# An Antibody Against a Phage T4 Protein, Mutation by Mutation

An arginine in a target loop lies among the aspartates and tyrosines of the starting antibody's light chain. It belongs to the uncharacterized 12.4 kDa protein from the nrdA-td intergenic region of Enterobacteria phage T4.

Target sequence: MTNYSSVGRLCRVVNKYKSDFDVNIHRGTFWGNYVGKDAGSREAAIELFKKDFIRRIKSGEITKAHLEPLRGMRLGCTCKPKPCHGDIIAHIVNRLFKDDFQVEDLCN

Starting antibody Fv: VH: QVQLVQSGAEVKKPGASVKVSCKASGYIFKQDYSHWVRQAPGQGLEWMGRIVPLFGSTKYAPRLQDRVTMTRDTSTSTVYMELSSLRSEDTAVYYCARDGGTDPMAYWGQGTTVTVSS VL: DVVMTQSPLSLPVTLGQPASISCKSSQSLVDYDGNTYLHWFQQRPGQSPRRLIYKASDRASGVPDRFSGSGSGTDFTLKISRVEAEDVGVYYCMQNYDEPLTFGQGTRLEIK

Folding the sequences together gives this model.
Amino acid sequence: MTNYSSVGRLCRVVNKYKSDFDVNIHRGTFWGNYVGKDAGSREAAIELFKKDFIRRIKSGEITKAHLEPLRGMRLGCTCKPKPCHGDIIAHIVNRLFKDDFQVEDLCN
Amino acid sequence: QVQLVQSGAEVKKPGASVKVSCKASGYIFKQDYSHWVRQAPGQGLEWMGRIVPLFGSTKYAPRLQDRVTMTRDTSTSTVYMELSSLRSEDTAVYYCARDGGTDPMAYWGQGTTVTVSS
Amino acid sequence: DVVMTQSPLSLPVTLGQPASISCKSSQSLVDYDGNTYLHWFQQRPGQSPRRLIYKASDRASGVPDRFSGSGSGTDFTLKISRVEAEDVGVYYCMQNYDEPLTFGQGTRLEIK
Repeated sequence: MTNYSSVGRLCRVVNKYKSDFDVNIHRGTFWGNYVGKDAGSREAAIELFKKDFIRRIKSGEITKAHLEPLRGMRLGCTCKPKPCHGDIIAHIVNRLFKDDFQVEDLCN
Repeated sequence: QVQLVQSGAEVKKPGASVKVSCKASGYIFKQDYSHWVRQAPGQGLEWMGRIVPLFGSTKYAPRLQDRVTMTRDTSTSTVYMELSSLRSEDTAVYYCARDGGTDPMAYWGQGTTVTVSS
Repeated sequence: DVVMTQSPLSLPVTLGQPASISCKSSQSLVDYDGNTYLHWFQQRPGQSPRRLIYKASDRASGVPDRFSGSGSGTDFTLKISRVEAEDVGVYYCMQNYDEPLTFGQGTRLEIK
């Protein structure tokens, strides 16, 4: 892992076929979208993921220690430019590690 | 160059436990899964579970979850699988396998033969 | 659990001829991201399994182009366009769509 990827950059999603990436977020990994199974649309699957992801963070199932390694990282997916669950992950990581932001501040 | 080197063959009696190690070289601990897969003589492959070496998070096959424990030591780049209450049916070659970025089970250890006999 | 069913279980093939192995899953392995979570592994006699095909159709690094994978949903095929002596071994399909990860029973390819 190089410091270049994490220094001064936001966590963000990239298309793995068009860019180098740091962390795989597809199904089959810790970061996969498993609750979106059978949701009926991409948008529905992402919304289910968002609700579940925030719930798991607020409950302590996913901690800041799990999320910190994602700071500044390129999350690899095949979805971009279409929306993907990685957008939720990246947004939350970028918010949680700002000064004064607390887990309790997360909104659905 | 990624290499997975497993501990040596073991002979055990029924009721004992076995702990197999898998040391990775050429690869730094990441969030990629490390898997354990076993193969009984003349049989197919059976997934036993996986561990995330960075976090220590595990998931086990339901058939084995009462008897299997996976751990890791980040300082030595080693993952471990322990199987307790051994039976003759546990006689198998035990493989560690590691994801490689987007590709599951991209790297495989040489296998560890565990023989359980009375 | 997702059940993976391979056929045939034994596949004798004449050297230089094509071979085809079927794998069927008990549920769809395609996610909303458009990826297919079906993979193929090769195990030569006396060796560990090794990567062969990922995401139904993507050849792993170092795999000759005579190997190809195809399929969608629940029905998948591994093809070898011209079987060589080094292709002898057992071929497994595997899914990582759901945990527990599951393998097919294996297809033993032999030269007749």

All structures and binding effects here come from computation, not measurement. Numbering is sequential along each chain. Antibody residues carry a VH (heavy) or VL (light) prefix, and unprefixed residues, such as that arginine, R27, are the target's.

## Round 1

What happens when VH S57D/G101R puts charges into CDR-H2 and CDR-H3?

Prediction: The pair is expected to be beneficial and becomes the current lead. VH S57 only grazes F30 and H66, whereas aspartate rests against F30 and hydrogen-bonds to H66. VH R101 keeps glycine's backbone bond to N24, while also packing against F21 and bonding to its backbone. Both larger residues plausibly bridge gaps, though neither can be credited alone.

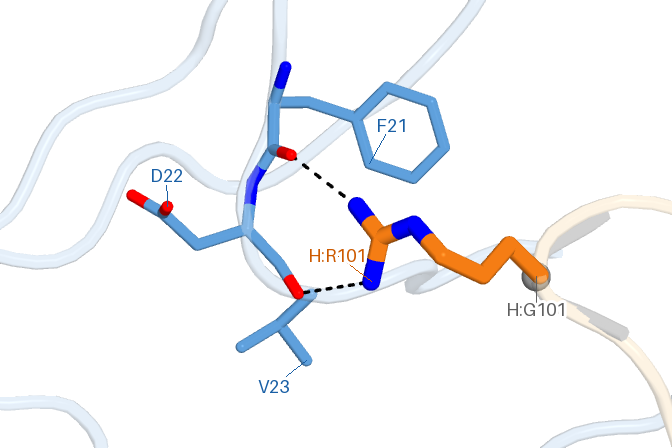
VH G101R beside F21, D22 and V23, with the old side chain gray, the new orange and target residues blue. In every panel, a dashed line is a polar contact in that particular model; a bond that most other predictions lack is treated as absent in the text.

## Round 2

Does one extra carbon, VH V52I, matter in CDR-H2?

Prediction: Computed affinity is lower, so the current lead stands. Either residue touches F30, but VH F55 now loses F30 and W31, and VH Q31 loses its hydrogen bond to W31. The added bulk may displace its neighbours.

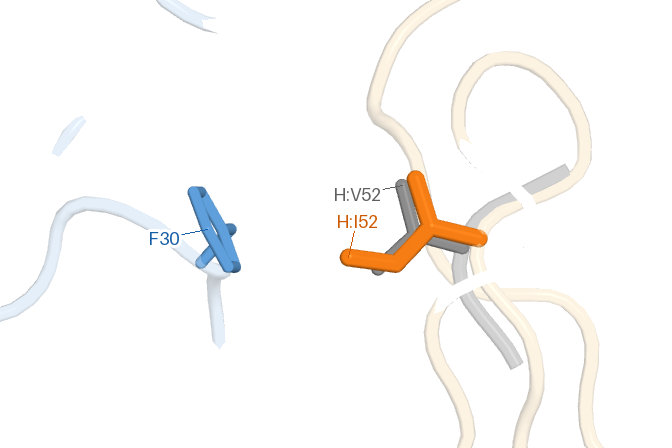
VH V52I next to F30.

## Round 3

What if that isoleucine comes with CDR-H1 changes, as VH F29S/K30A/Q31M/V52I?

Prediction: This set is predicted to improve binding slightly, and all four mutations carry forward. VH M31 trades glutamine's hydrogen bond for packing against V23, W31 and L70, a nonpolar patch suited to flexible methionine. VH position 29 gives up a faint contact with D22, and VH position 30 has no lasting contact either way. VH F55 and VH D57 both lose F30. The new packing may offset the isoleucine's cost, but methionine's share is not isolated.

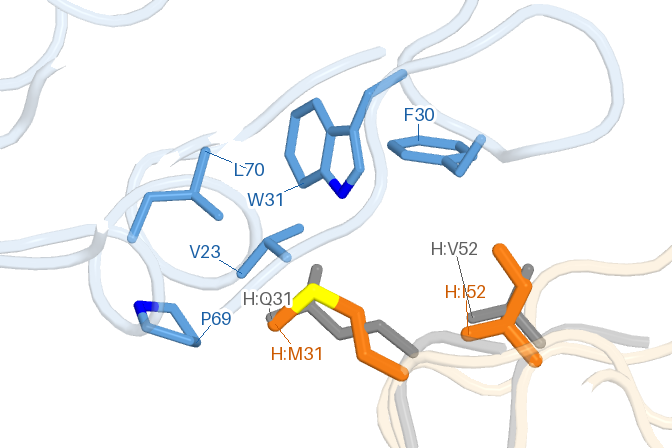
VH Q31M/V52I with V23, F30, W31, P69 and L70.

## Round 4

How does CDR-L1 respond to the more hydrophobic VL D33L/Y37W?

Prediction: The modelled effect is neutral, and the pair is not kept. Leucine cannot make the aspartate's hydrogen bond to H26, while tryptophan covers H26 and R27 as tyrosine does. VL D31 loses its salt bridge and packing with R27. New hydrogen bonds, from VL N35 to H26 and from VL K55 to Y17, may compensate.

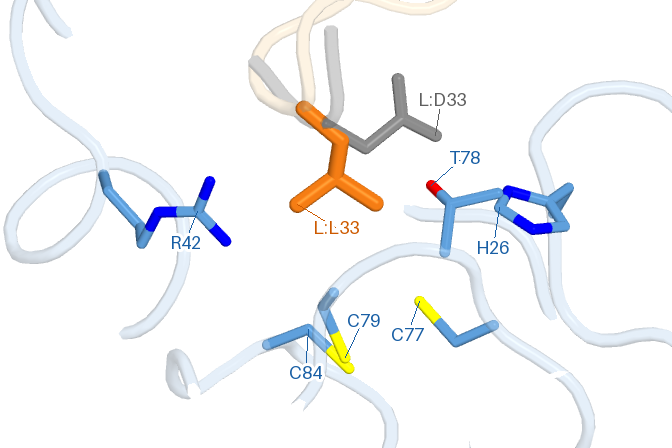
VL D33L among H26, R42, C77, T78, C79 and C84.

## Round 5

What does a polar replacement in CDR-H2, VH L54Q, do?

Prediction: It is expected to be tolerated, leaving the current lead in place. Leucine sits against the nonpolar ring of P69, which glutamine merely brushes, and VH M31 also leaves its patch. The contacts do not explain why these losses cost so little.

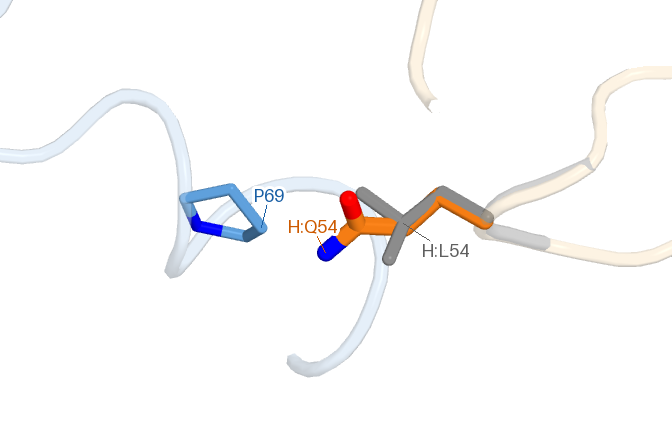
VH L54Q beside P69.

## Round 6

What follows from rewriting CDR-L1 with VL D31S/D33W/N35S/Y37Q?

Prediction: Modelled affinity is far lower, and the set is dropped. In the current lead, VL D31 pairs with R27, VL D33 bonds to H26, VL N35 bonds to T78, and VL Y37 lies against H26 and R27. The mutant cannot be placed reliably on the target, so its contacts are unknown. Removing so much of one network probably leaves too little to anchor the loop.

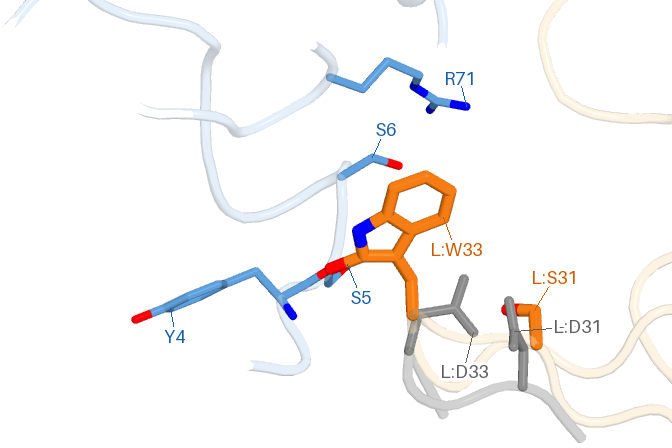
VL D31S/D33W, with the old binder overlaid on the new pose and Y4, S5, S6 and R71 drawn.

## Round 7

Suppose one side chain grows and another shrinks: what does VH I52W with VL Y32T give?

Prediction: We expect a much weaker binder, so neither stays. Tryptophan reaches beyond F30 to W31 and H66, but VH M31 and VH F55 lose W31, suggesting crowding. In CDR-L1, tyrosine contacts N33, R42 and A45 and hydrogen-bonds to H85, whereas the short threonine meets only K37 and A45. Either mutation could be responsible.

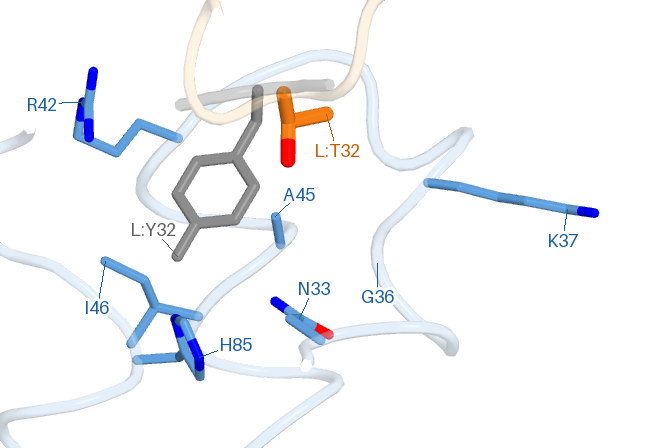
VL Y32T with nearby residues including N33, K37, R42, A45 and H85.

## Round 8

Where does VH M31Q/R101D, a reversion plus a charge reversal, take us?

Prediction: The pair is predicted to impair binding and is set aside. Glutamine keeps V23 and hydrogen-bonds to W31, but loses L70. Aspartate retains the backbone bond to N24 and gives up F21, as does neighbouring VH T102. Reduced packing is a plausible cause, and an acid near D20 may add repulsion.

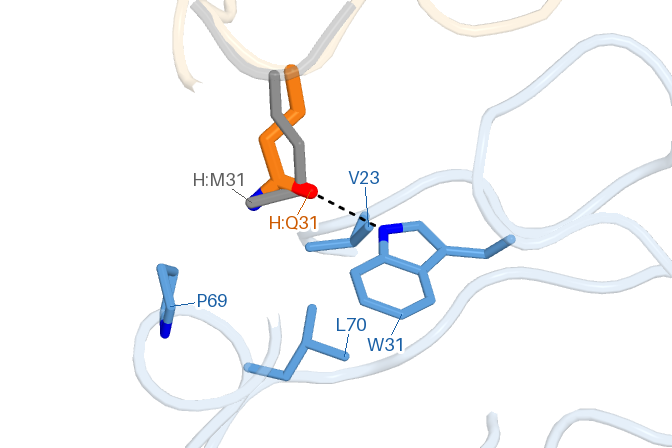
VH M31Q facing V23, W31, P69 and L70.

## Round 9

What if VL Y37Q/Y97E swaps two tyrosines around R27 for an amide and an acid?

Prediction: The swap is computed to be severely damaging and is discarded. In CDR-L3, VL E97 forms salt bridges with R27 and K37 but lacks tyrosine's packing against R27. VL Q37 loses H26 and scarcely reaches R27. The VL D31 salt bridge and the VL D33 bond to H26 also vanish. Arginine's flat charged group often rests against aromatic rings, and the new charge pairs apparently cannot replace that enclosure.

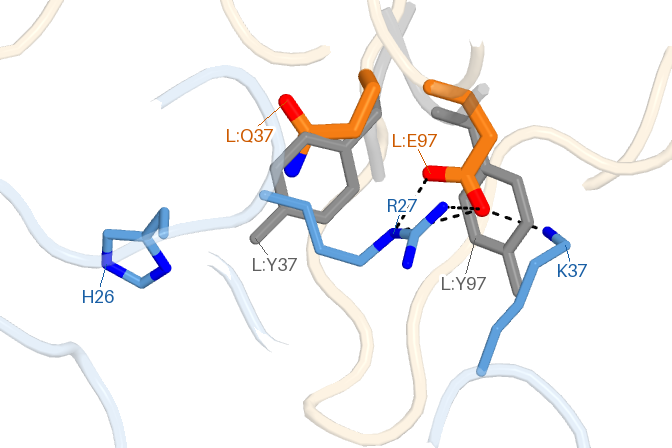
VL Y37Q/Y97E around H26, R27 and K37.

## Round 10

How does VH R101Y fare together with VL D31E/N96Q/D98Y?

Prediction: The combination is expected to be strongly deleterious, and the current lead remains. The replaced residues include VH R101, which holds F21, and VL N96, which skims R27 and G28. Both aspartates form salt bridges with R27, and VL D98 with K37 too. No trustworthy arrangement emerges for the mutant, so we cannot apportion blame.

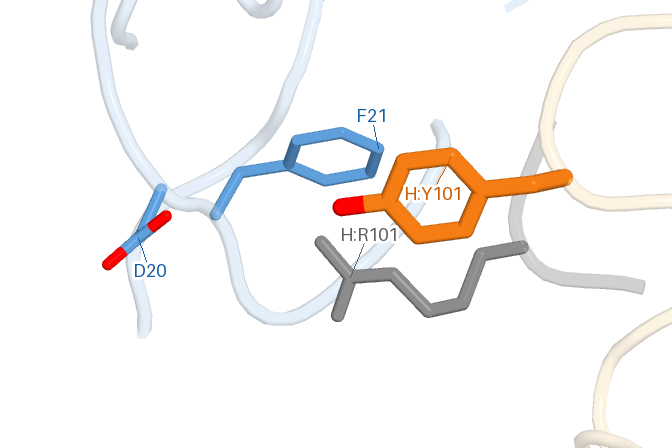
VH R101Y near D20 and F21.

## Round 11

What comes of VH I52M/R101G, which restores the CDR-H3 glycine?

Prediction: Computed affinity is about unchanged, and the pair is not adopted. Methionine keeps isoleucine's contact with F30, while glycine loses F21. VH F55 and VH D57 regain F30 and VH T102 bonds to K16, perhaps balancing other losses at W31, H66 and R42. The arginine thus seems dispensable in this setting.

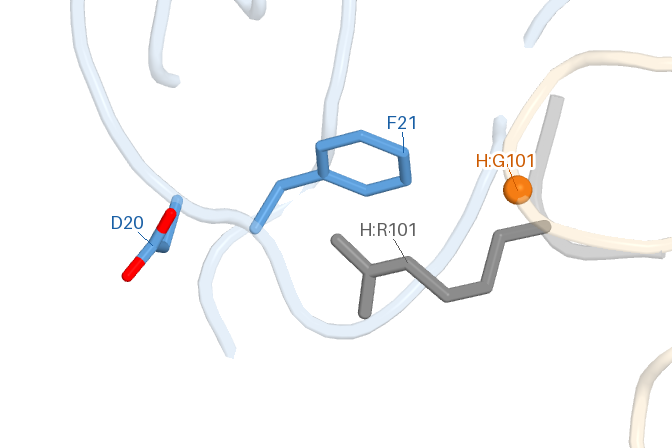
VH R101G near D20 and F21.

## Round 12

What about VL P100L, at a CDR-L3 position with no stable target contact?

Prediction: It is modelled as slightly advantageous and joins the current lead. Leucine makes no stable contact either, so the effect is probably indirect, through release of proline's backbone constraint. VL E99 now meets Y34, VL Y37 hydrogen-bonds to H26, and the VL D33 backbone bonds to T78. Meanwhile, VL D98 loses both salt bridges.

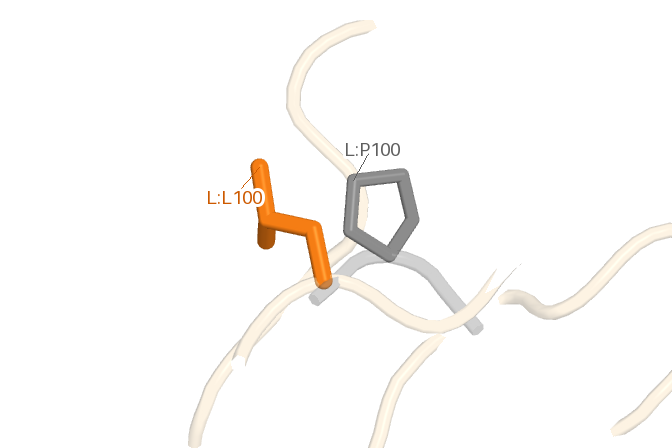
VL P100L, with no target residue close enough to draw.

## Round 13

How does CDR-H3 take a proline, VH R101P?

Prediction: The mutant is expected to be a weaker binder, so arginine stays. In the current lead it forms a salt bridge with D20 besides engaging F21, whereas proline offers only a backbone bond to N24. Since glycine is tolerated alongside VH I52M, proline's rigidity may matter as well as the lost contacts.

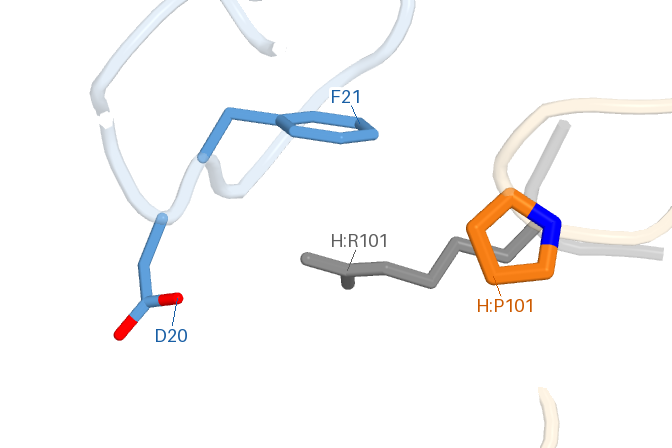
VH R101P beside D20 and F21.

## Round 14

Does removing a methyl group next door, VH T102S, make a difference?

Prediction: The change is computed to be neutral, and threonine is retained. Threonine leans on F21, while serine only lightly touches K16, F21 and N24. That packing may be minor, or offset by a new bond from VL Y32 to the A39 backbone.

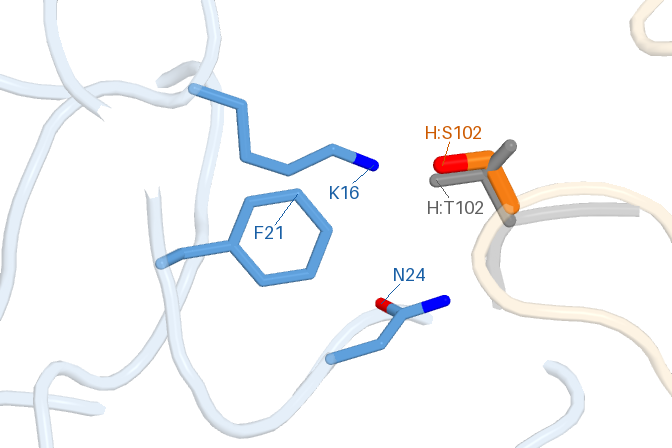
VH T102S with K16, F21 and N24.

## What the target wants

The best design carries VH F29S/K30A/Q31M/V52I/S57D/G101R and VL P100L. Its interface is confidently modelled, and its predicted affinity is far higher than at the start.

Final sequence: VH: QVQLVQSGAEVKKPGASVKVSCKASGYISAMDYSHWVRQAPGQGLEWMGRIIPLFGDTKYAPRLQDRVTMTRDTSTSTVYMELSSLRSEDTAVYYCARDGRTDPMAYWGQGTTVTVSS VL: DVVMTQSPLSLPVTLGQPASISCKSSQSLVDYDGNTYLHWFQQRPGQSPRRLIYKASDRASGVPDRFSGSGSGTDFTLKISRVEAEDVGVYYCMQNYDELLTFGQGTRLEIK

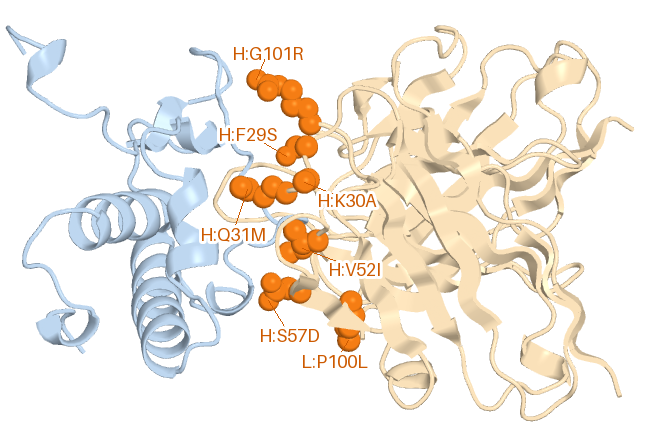
The final complex, with the target pale blue, the binder pale orange and side chains that differ from the start as orange spheres.

Around H26 and R27, the predictions favor aromatic side chains at VL positions 37 and 97, supported by polar VL D31, VL D33 and VL N35, with VL Y32 reaching R42 and A45. Individual salt bridges there appear replaceable.

Across F30, W31 and their neighbours, they favor the rings of VH Y33 and VH F55, both never varied, with medium-sized nonpolar residues at VH positions 31 and 52 and a hydrogen-bonding aspartate at VH position 57. Arginine at VH position 101 suits D20 and F21, while VH positions 54 and 102 allow some latitude.

The predictions disfavor proline at VH position 101 and VH V52I without the accompanying CDR-H1 changes. On the evidence of combined mutations only, they also disfavor stripping the rings around R27, rewriting several of its partners at once, and pairing tryptophan at VH position 52 with loss of VL Y32.